# Nanobody changes against an aryl-sulfate sulfotransferase

The target is an aryl-sulfate sulfotransferase from Hyphomicrobiales, possibly a single domain of it.

Target sequence: MKPEKRSITIAGHATSVSLEPVFWDVLKEMAAESGQTVPNLIRQLDAEARAASLSSTLRVAALRWVQNR

Starting nanobody, numbered sequentially like the target: QVQLQESGGGLVQAGGSLRLSCAVSGSSFIIFRAGWYRQAPGKQREFVASIRGKGDTDYRDSVKGRFTISRDNAKNTVYLQMNSLKPEDTAVYYCNARALELGPSFSIDDYWGQGTQVTVSS

This is the structural model for those sequences.
């Protein structure tokens, strides 16, 4: 299963995010359920991605959502 | 820690209106679903209204057409506009939110406010 790359602007800089399609699907669900766009959800999650990579942070958040929804 | 604070309650005559607010504060969070419940003395807490991020709303039948739930994501605030109030609407109104608390563990839970009294006199 190949990661899918998408570009997003964070703090004025273009950033690439690569995630497997199943994680993009979960992020879409999370964004819809919280009344925001996927890019805005990613920006919120990135603010909490201290030492971890953005992709790792997004996968963990997606897992937590699926585990607790 | 996510905290919810209701305001806007009070005493109003039957037929009147009130607008309740629920301010969500604390650590960084993402709200997925918010709602209002109420509890009259001697009765169980009952559902009043809910709103999801998708915009879907749901209402208790007895308040449909009189109450409107809304949210302002920029202010992290949920509102309940209550019109054509009746004495049977008298209760403590509680705000509820299901949210992801952003932080080391990324936990999802239900959060509740302390409640605000609404009293409708005839």
């Amino acid at each position: 299963m190949k990661p899918e790359k998408r570009s997003i602007t964070i703090a004025g800089h273009a950033t690439s995010v690569s995630l497997e399609p199943v994680f993009w699907d979960v992020l879409k669900e999370m964004a819809a359920e919280s009344g925001q766009t996927v890019p805005n959800l990613i920006r919120q999650l990135d603010a909490e991605a201290r030492a971890a990579s953005l992709s790792s942070t997004l996968r963990v958040a997606a897992l937590r959502w699926v585990q607790n929804r | 820690q996510v905290q919810l604070q209701e305001s806007g309650g009070g005493l109003v005559q039957a037929g009147g209106s009130l607008r309740l607010s629920c301010a969500v504060s604390g650590s960084s969070f993402i709200i997925f679903r918010a709602g209002w419940y109420r509890q009259a003395p001697g009765k169980q807490r009952e559902f009043v209204a809910s709103i999801r991020g998708k915009g879907d709303t749901d209402y208790r039948d007895s308040v449909k057409g009189r109450f409107t739930i809304s949210r302002d994501n920029a202010k992290n605030t949920v509102y309940l506009q209550m019109n054509s109030l009746k004495p049977e609407d008298t209760a403590v109104y509680y705000c509820n939110a299901r949210a992801l608390e952003l932080g080391p563990s990324f936990s999802i839970d239900d959060y509740w406010g302390q409640g605000t009294q609404v009293t409708v006199s005839s």

All structures and binding effects here are computer predictions, not measurements.

## The CDR3 loop and the CDR2 turn

Q: What do F29→N in the binder's CDR1 and G103→R in CDR3 do to the starting design?

A: Predicted binding is essentially unchanged, so the start remains the reference. Position 29 only grazes target Q44 either way. Where glycine brushed target E48, arginine forms a salt bridge and a hydrogen bond to its backbone, but also lies against the like-charged target R50. That repulsion, and the loss of binder S28's hydrogen bond to E48, may cancel the gain.

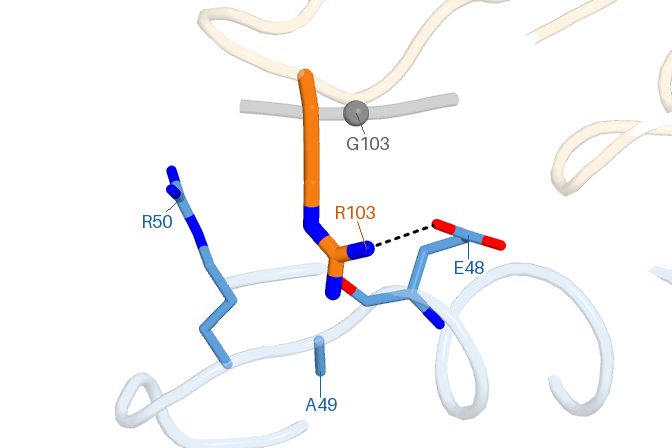
G103→R beside target E48, A49 and R50, with the old side chain gray, the new one orange and target residues blue. Each close-up shows one of several predicted models, with close polar atoms joined by dashes; the description keeps to bonds found in a majority of the models.

Q: How does the binder fare with R52→K, K54→T and G55→S in CDR2, plus S105→R in CDR3?

A: Predicted affinity rises, and this becomes the reference. Binder K52 rests against target E33, which arginine hardly reached, and framework N73 gains a hydrogen bond to the backbone of target S34. Position 54 gives up its salt bridge to E33, position 105 loses its backbone hydrogen bond to target R64, and position 55 still has no lasting contact. No single change can be credited, but the lost bonds appear dispensable.

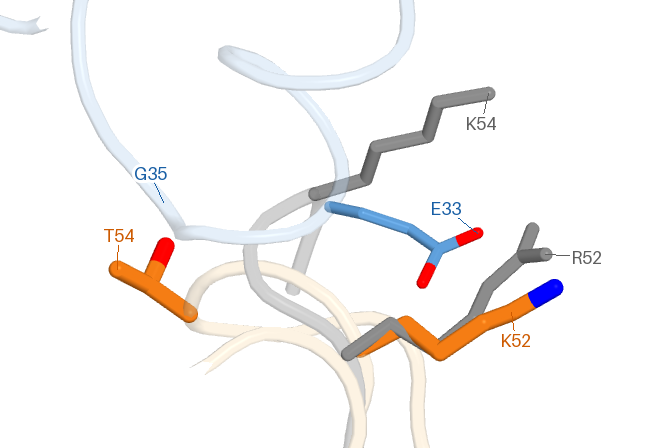
K54→T and R52→K near target E33 and G35, with the old binder laid onto the new pose.

## CDR1 and its neighbouring loops

Q: What follows from F32→S in CDR1 with T54→K in CDR2?

A: The variant comes out behind in the prediction. Binder F32 lies against target M30, E33, S34 and W65, whereas the small serine reaches only E33 and W65. Lysine at 54 just skims target G35, as threonine did, without recovering its salt bridge. The missing ring is the likelier cause.

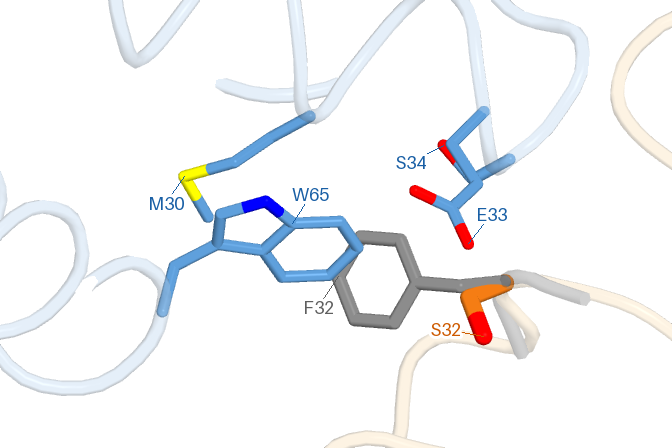
F32→S among target M30, E33, S34 and W65.

Q: What about G53→S in CDR2 with G103→R in CDR3?

A: Predicted affinity falls sharply, and the binder has no reliable placement. In the reference, binder G53 hydrogen-bonds to target E33, backbone to backbone, an approach that may leave no room for a side chain. Binder G103 has no lasting contact, and arginine there was tolerated in the first step, so suspicion falls on position 53.

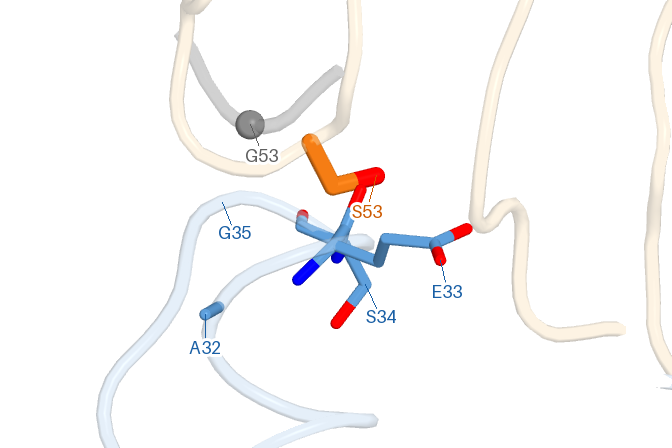
G53→S near target A32, E33, S34 and G35, with the variant laid onto the earlier design's pose.

Q: How does a step combining I31→V in CDR1 with R98→Y, L102→D and I108→W in CDR3 turn out?

A: Predicted binding is greatly reduced, with no trustworthy pose to inspect. Binder I31 was marginal, but R98 bonded to the backbone of target N68, L102 lay against target E48, and I108 against target R64, W65 and N68. Aspartate could repel E48, tyrosine may not reproduce arginine's bond, and tryptophan could crowd the helix. These possibilities cannot be separated.

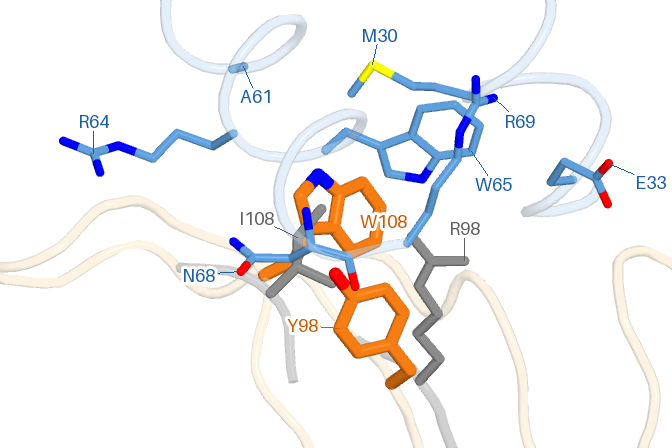
I108→W and R98→Y with target residues including R64, W65, N68 and R69.

Q: What is the effect of S28→Q and F32→L in CDR1, T54→S in CDR2 and L102→M in CDR3?

A: Together they are expected to reduce affinity. Binder Q28 keeps the hydrogen bond to target E48, S54 still only brushes target G35, and M102 extends its contact to target Q44 and L45. Binder L32, however, loses target M30 and S34, suggesting that a hydrophobic side chain without the ring's reach is not enough.

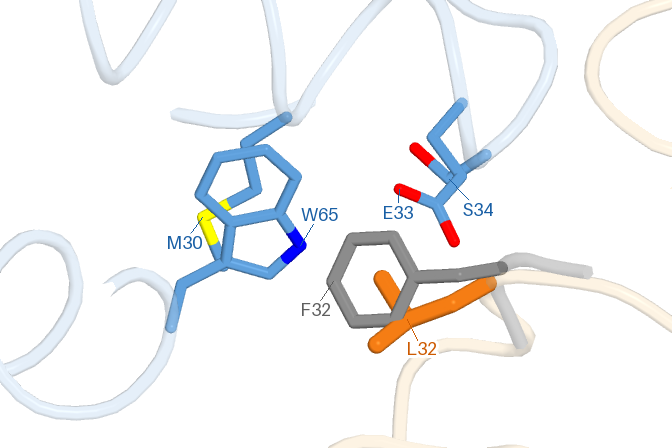
F32→L beside target M30, E33, S34 and W65.

Q: What does F32→S in CDR1 do alone?

A: Predicted affinity falls. Serine again keeps target E33 and W65 while losing M30 and S34, and a new salt bridge from binder R33 to target E33 does not make up the difference. This step isolates position 32, whose ring probably matters because it covers the nonpolar surface of M30 and W65 together.

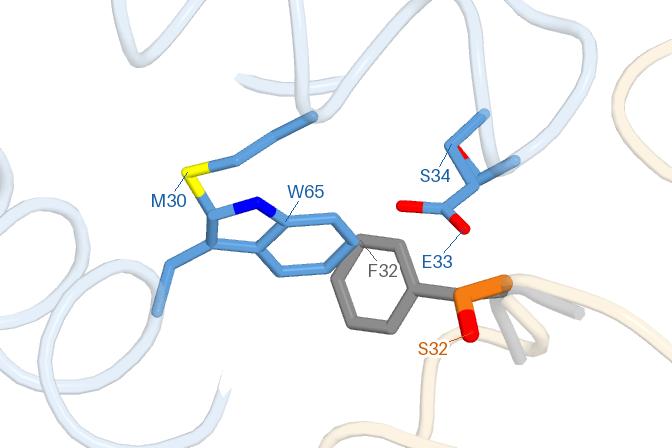
F32→S with target M30, E33, S34 and W65.

## Along the target's helices

Q: What happens with T54→L in CDR2 and F106→D in CDR3?

A: The pair comes out ahead in the prediction and becomes the reference. Binder L54 settles against target G35, which threonine only skimmed. Binder F106 lay on target T57, V60 and A61, with a backbone hydrogen bond to R64; aspartate trades all this for a salt bridge to target R50. Closer packing at 54, charge pairing at 106, or both could explain the gain.

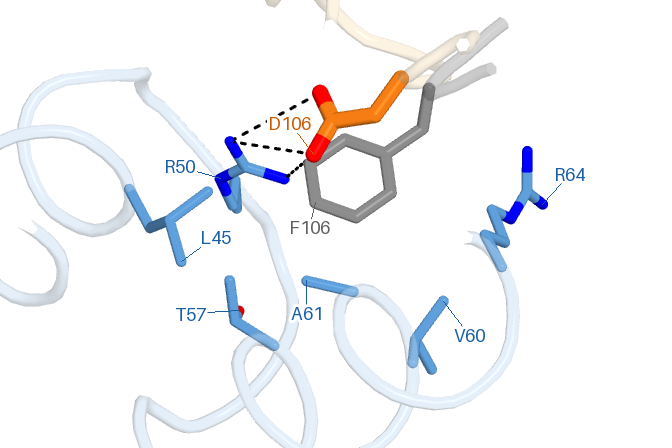
F106→D with target L45, R50, T57, V60, A61 and R64.

Q: And L100→M in CDR3, by itself?

A: Predicted binding is improved, and the change is carried forward into the reference. Leucine lightly touched target L45, while methionine lightly touches target M30, L45 and A61. A flexible, nonpolar chain may suit this hydrophobic patch, though such faint contacts do not fully explain the result.

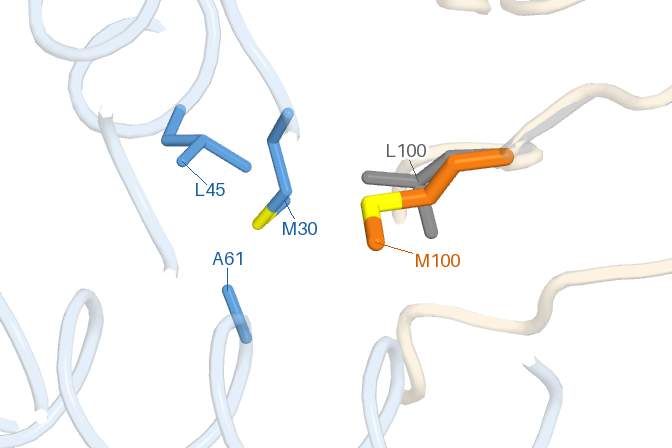
L100→M near target M30, L45 and A61.

Q: Where do I30→V in CDR1, L54→K in CDR2, and L102→R and I108→V in CDR3 leave the design?

A: They leave it behind in the prediction. Binder V30 trades target L45 for L41, and V108 keeps target N68 but loses W65. Binder K54 still rests on target G35. Binder R102 moves from target E48 to L45, bonding to its backbone, and binder S28 loses its bond to E48. The shorter valines may cover too little nonpolar surface, but neither is tested alone.

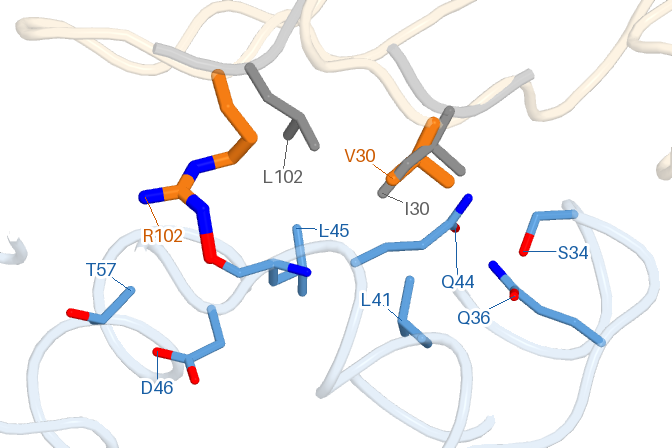
I30→V and L102→R with target residues including L41, Q44 and L45.

## Around target E33 and W65

Q: What comes of G53→L in CDR2 with I108→D in CDR3?

A: Predicted affinity drops steeply, and no dependable binding arrangement emerges. Leucine adds bulk where binder G53 met the backbone of target E33. Aspartate puts a charge where binder I108 lay against target W65 and N68. Either could be disruptive.

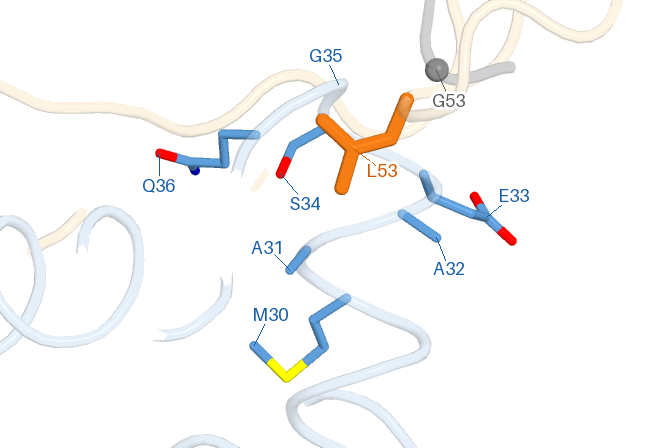
G53→L beside target residues M30 to Q36, with the variant laid onto the earlier design's pose.

Q: How do S28→R in CDR1, G53→T in CDR2, and R98→K and I108→N in CDR3 compare with the reference?

A: They come out far behind in the prediction, with the binder's position uncertain. Each replaces a contacting residue: binder S28 bonded to target E48, G53 to target E33 and R98 to target N68, while I108 covered target W65. Lysine keeps the charge at 98 but lacks arginine's flat hydrogen-bonding group, and asparagine makes 108 polar. The side chain added at 53 might also be enough to account for the loss.

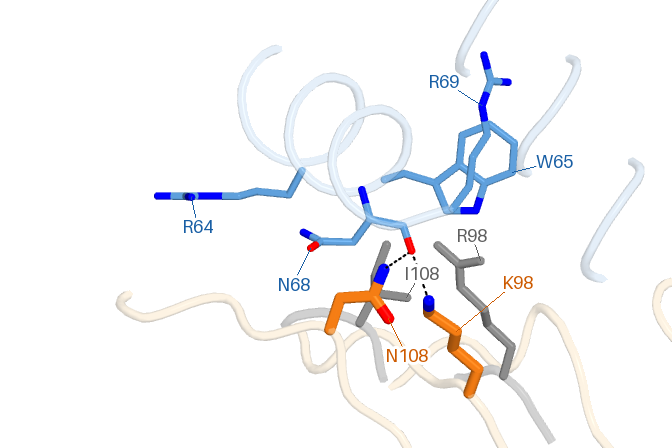
I108→N and R98→K near target R64, W65, N68 and R69.

Q: What does the model make of I30→Q in CDR1 with L54→F in CDR2?

A: The pair is expected to reduce affinity greatly, and yields no convincing complex. Binder I30 sat against target Q44 and L45, where polar glutamine may fit poorly. Phenylalanine may be too bulky for binder L54's place against target G35. Neither explanation is isolated.

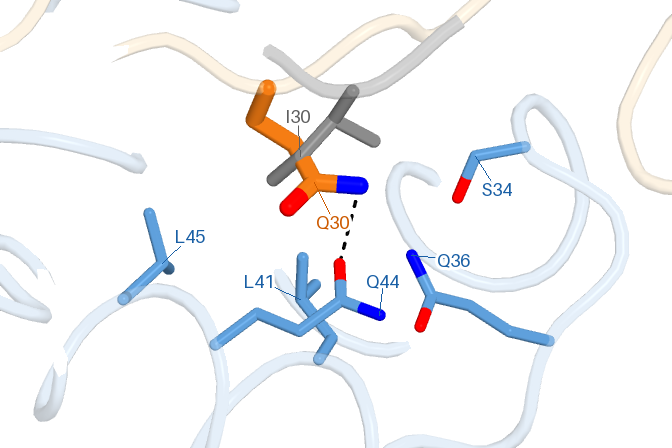
I30→Q among target S34, Q36, L41, Q44 and L45.

Q: What is the result of F29→H and F32→W, both in CDR1?

A: Predicted binding is much reduced. Binder H29 gains a backbone hydrogen bond to target Q44, which phenylalanine only grazed. Binder W32 retains target E33, S34 and W65 but loses M30. The larger ring may fit less well, although these modest contact differences do not explain so large a drop.

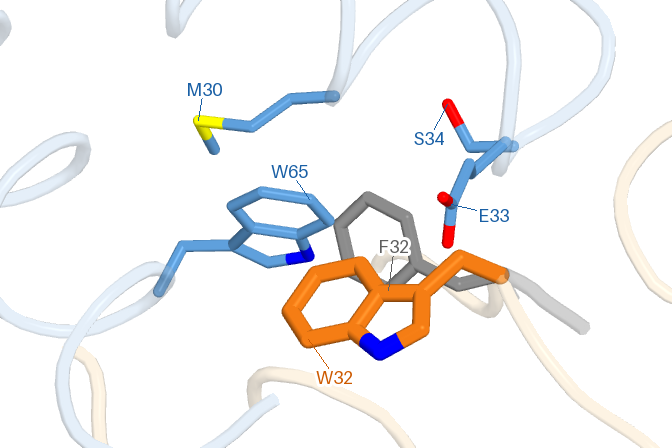
F32→W beside target M30, E33, S34 and W65.

Q: How about F32→P in CDR1 with D106→G in CDR3?

A: Predicted affinity falls a long way. The binder shifts, with P32 now against target W65, N68 and R69. Binder I30 leaves target Q44 and L45, and K52 leaves target E33. Glycine at 106 replaces the salt bridge to target R50 with a backbone hydrogen bond to target R64. Losing both ring and charge plausibly loosens the original placement, and proline may also reshape CDR1.

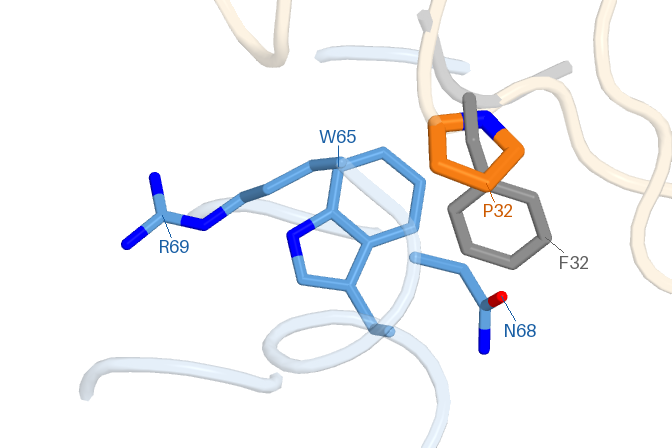
F32→P near target W65, N68 and R69, with the old binder laid onto the new pose.

Q: What do F32→S in CDR1 and D106→Y in CDR3 do together?

A: The design comes out behind in the prediction. Binder S32 once more loses target M30 and S34. Binder Y106 exchanges the salt bridge to target R50 for contact with target L45, V60, A61 and R64. Since serine alone lowered predicted affinity earlier, this says little about tyrosine, except that it does not offset the loss.

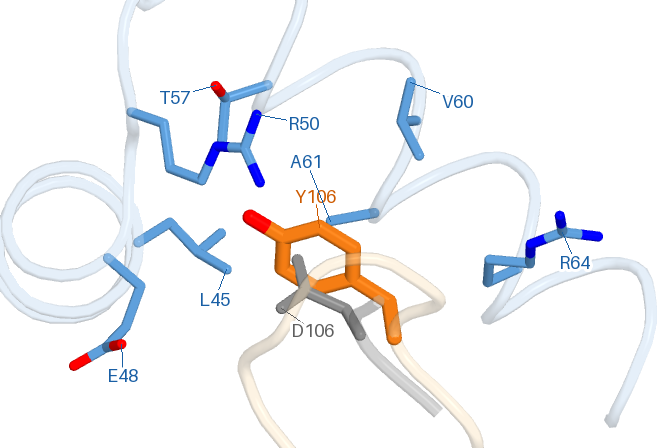
D106→Y with target L45, E48, R50, T57, V60, A61 and R64.

Q: What follows from G53→Y in CDR2 with L102→R in CDR3?

A: Predicted binding is strongly reduced, and the model cannot place the binder with confidence. Binder L102 lay against target E48, but an earlier variant with arginine there still had a defined pose. The likelier culprit is tyrosine at 53, whose ring could block the backbone bond to target E33.

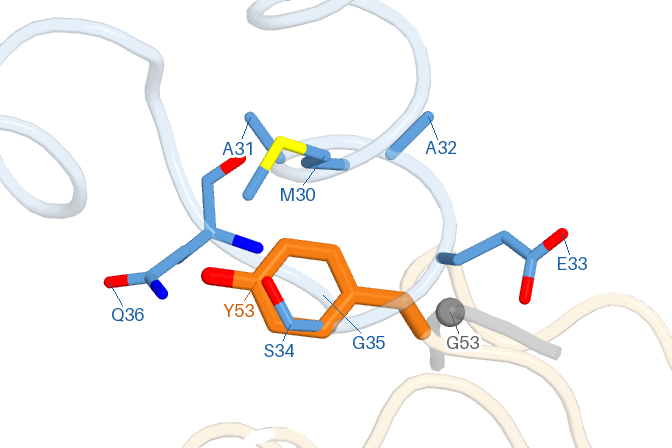
G53→Y beside target residues M30 to Q36, with the variant laid onto the earlier design's pose.

Q: How does the binder respond to F32→V in CDR1 with R98→N in CDR3?

A: Predicted affinity plunges, leaving no credible pose. Valine is probably too small to span target M30 and W65 as binder F32 does. Asparagine may be too short to copy binder R98, which bonds to the backbone of target N68 and lies along N68 and R69. The share of each is unknown.

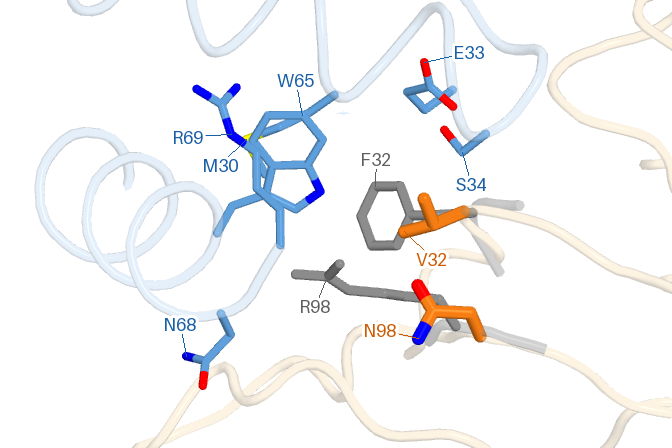
F32→V and R98→N with target M30, E33, S34, W65, N68 and R69.

## The whole interface

The best design is the reference reached with L100→M. It differs from the start by R52→K, K54→L, G55→S, L100→M, S105→R and F106→D. It comes out far ahead of the start in the prediction, with moderate confidence in its modelled interface.

Final nanobody: QVQLQESGGGLVQAGGSLRLSCAVSGSSFIIFRAGWYRQAPGKQREFVASIKGLSDTDYRDSVKGRFTISRDNAKNTVYLQMNSLKPEDTAVYYCNARAMELGPRDSIDDYWGQGTQVTVSS

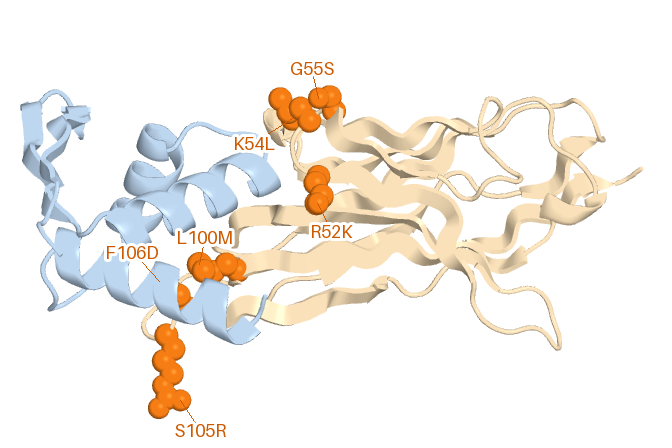
The final complex, with the target pale blue, the binder pale orange and side chains that differ from the start as orange spheres.

The predictions favor phenylalanine at binder position 32, spanning target M30, E33, S34 and W65. Smaller, aliphatic and larger replacements all appear in designs with lower predicted affinity, though only serine is tested alone. They also favor glycine at 53, bonded to the backbone of target E33. Every variant with a side chain there loses a reliable pose, always alongside other changes.

Methionine at binder position 100 is the only isolated predicted gain. Evidence from combined changes supports isoleucine at 30 against target Q44 and L45, isoleucine at 108 against target W65 and N68, and leucine at 54 against target G35. It likewise supports lysine at 52 beside target E33, arginine at 98 reaching target N68, and aspartate at 106 paired with target R50. Binder S28 and L102 meet target E48, and framework N73 bonds to the backbone of target S34 and G35.

The predictions argue against replacing F32, adding bulk at 53, shortening R98, or putting polar groups at 30 and 108. An extra salt bridge is not in itself a predicted gain, particularly when it sits beside a like charge or comes with lost packing.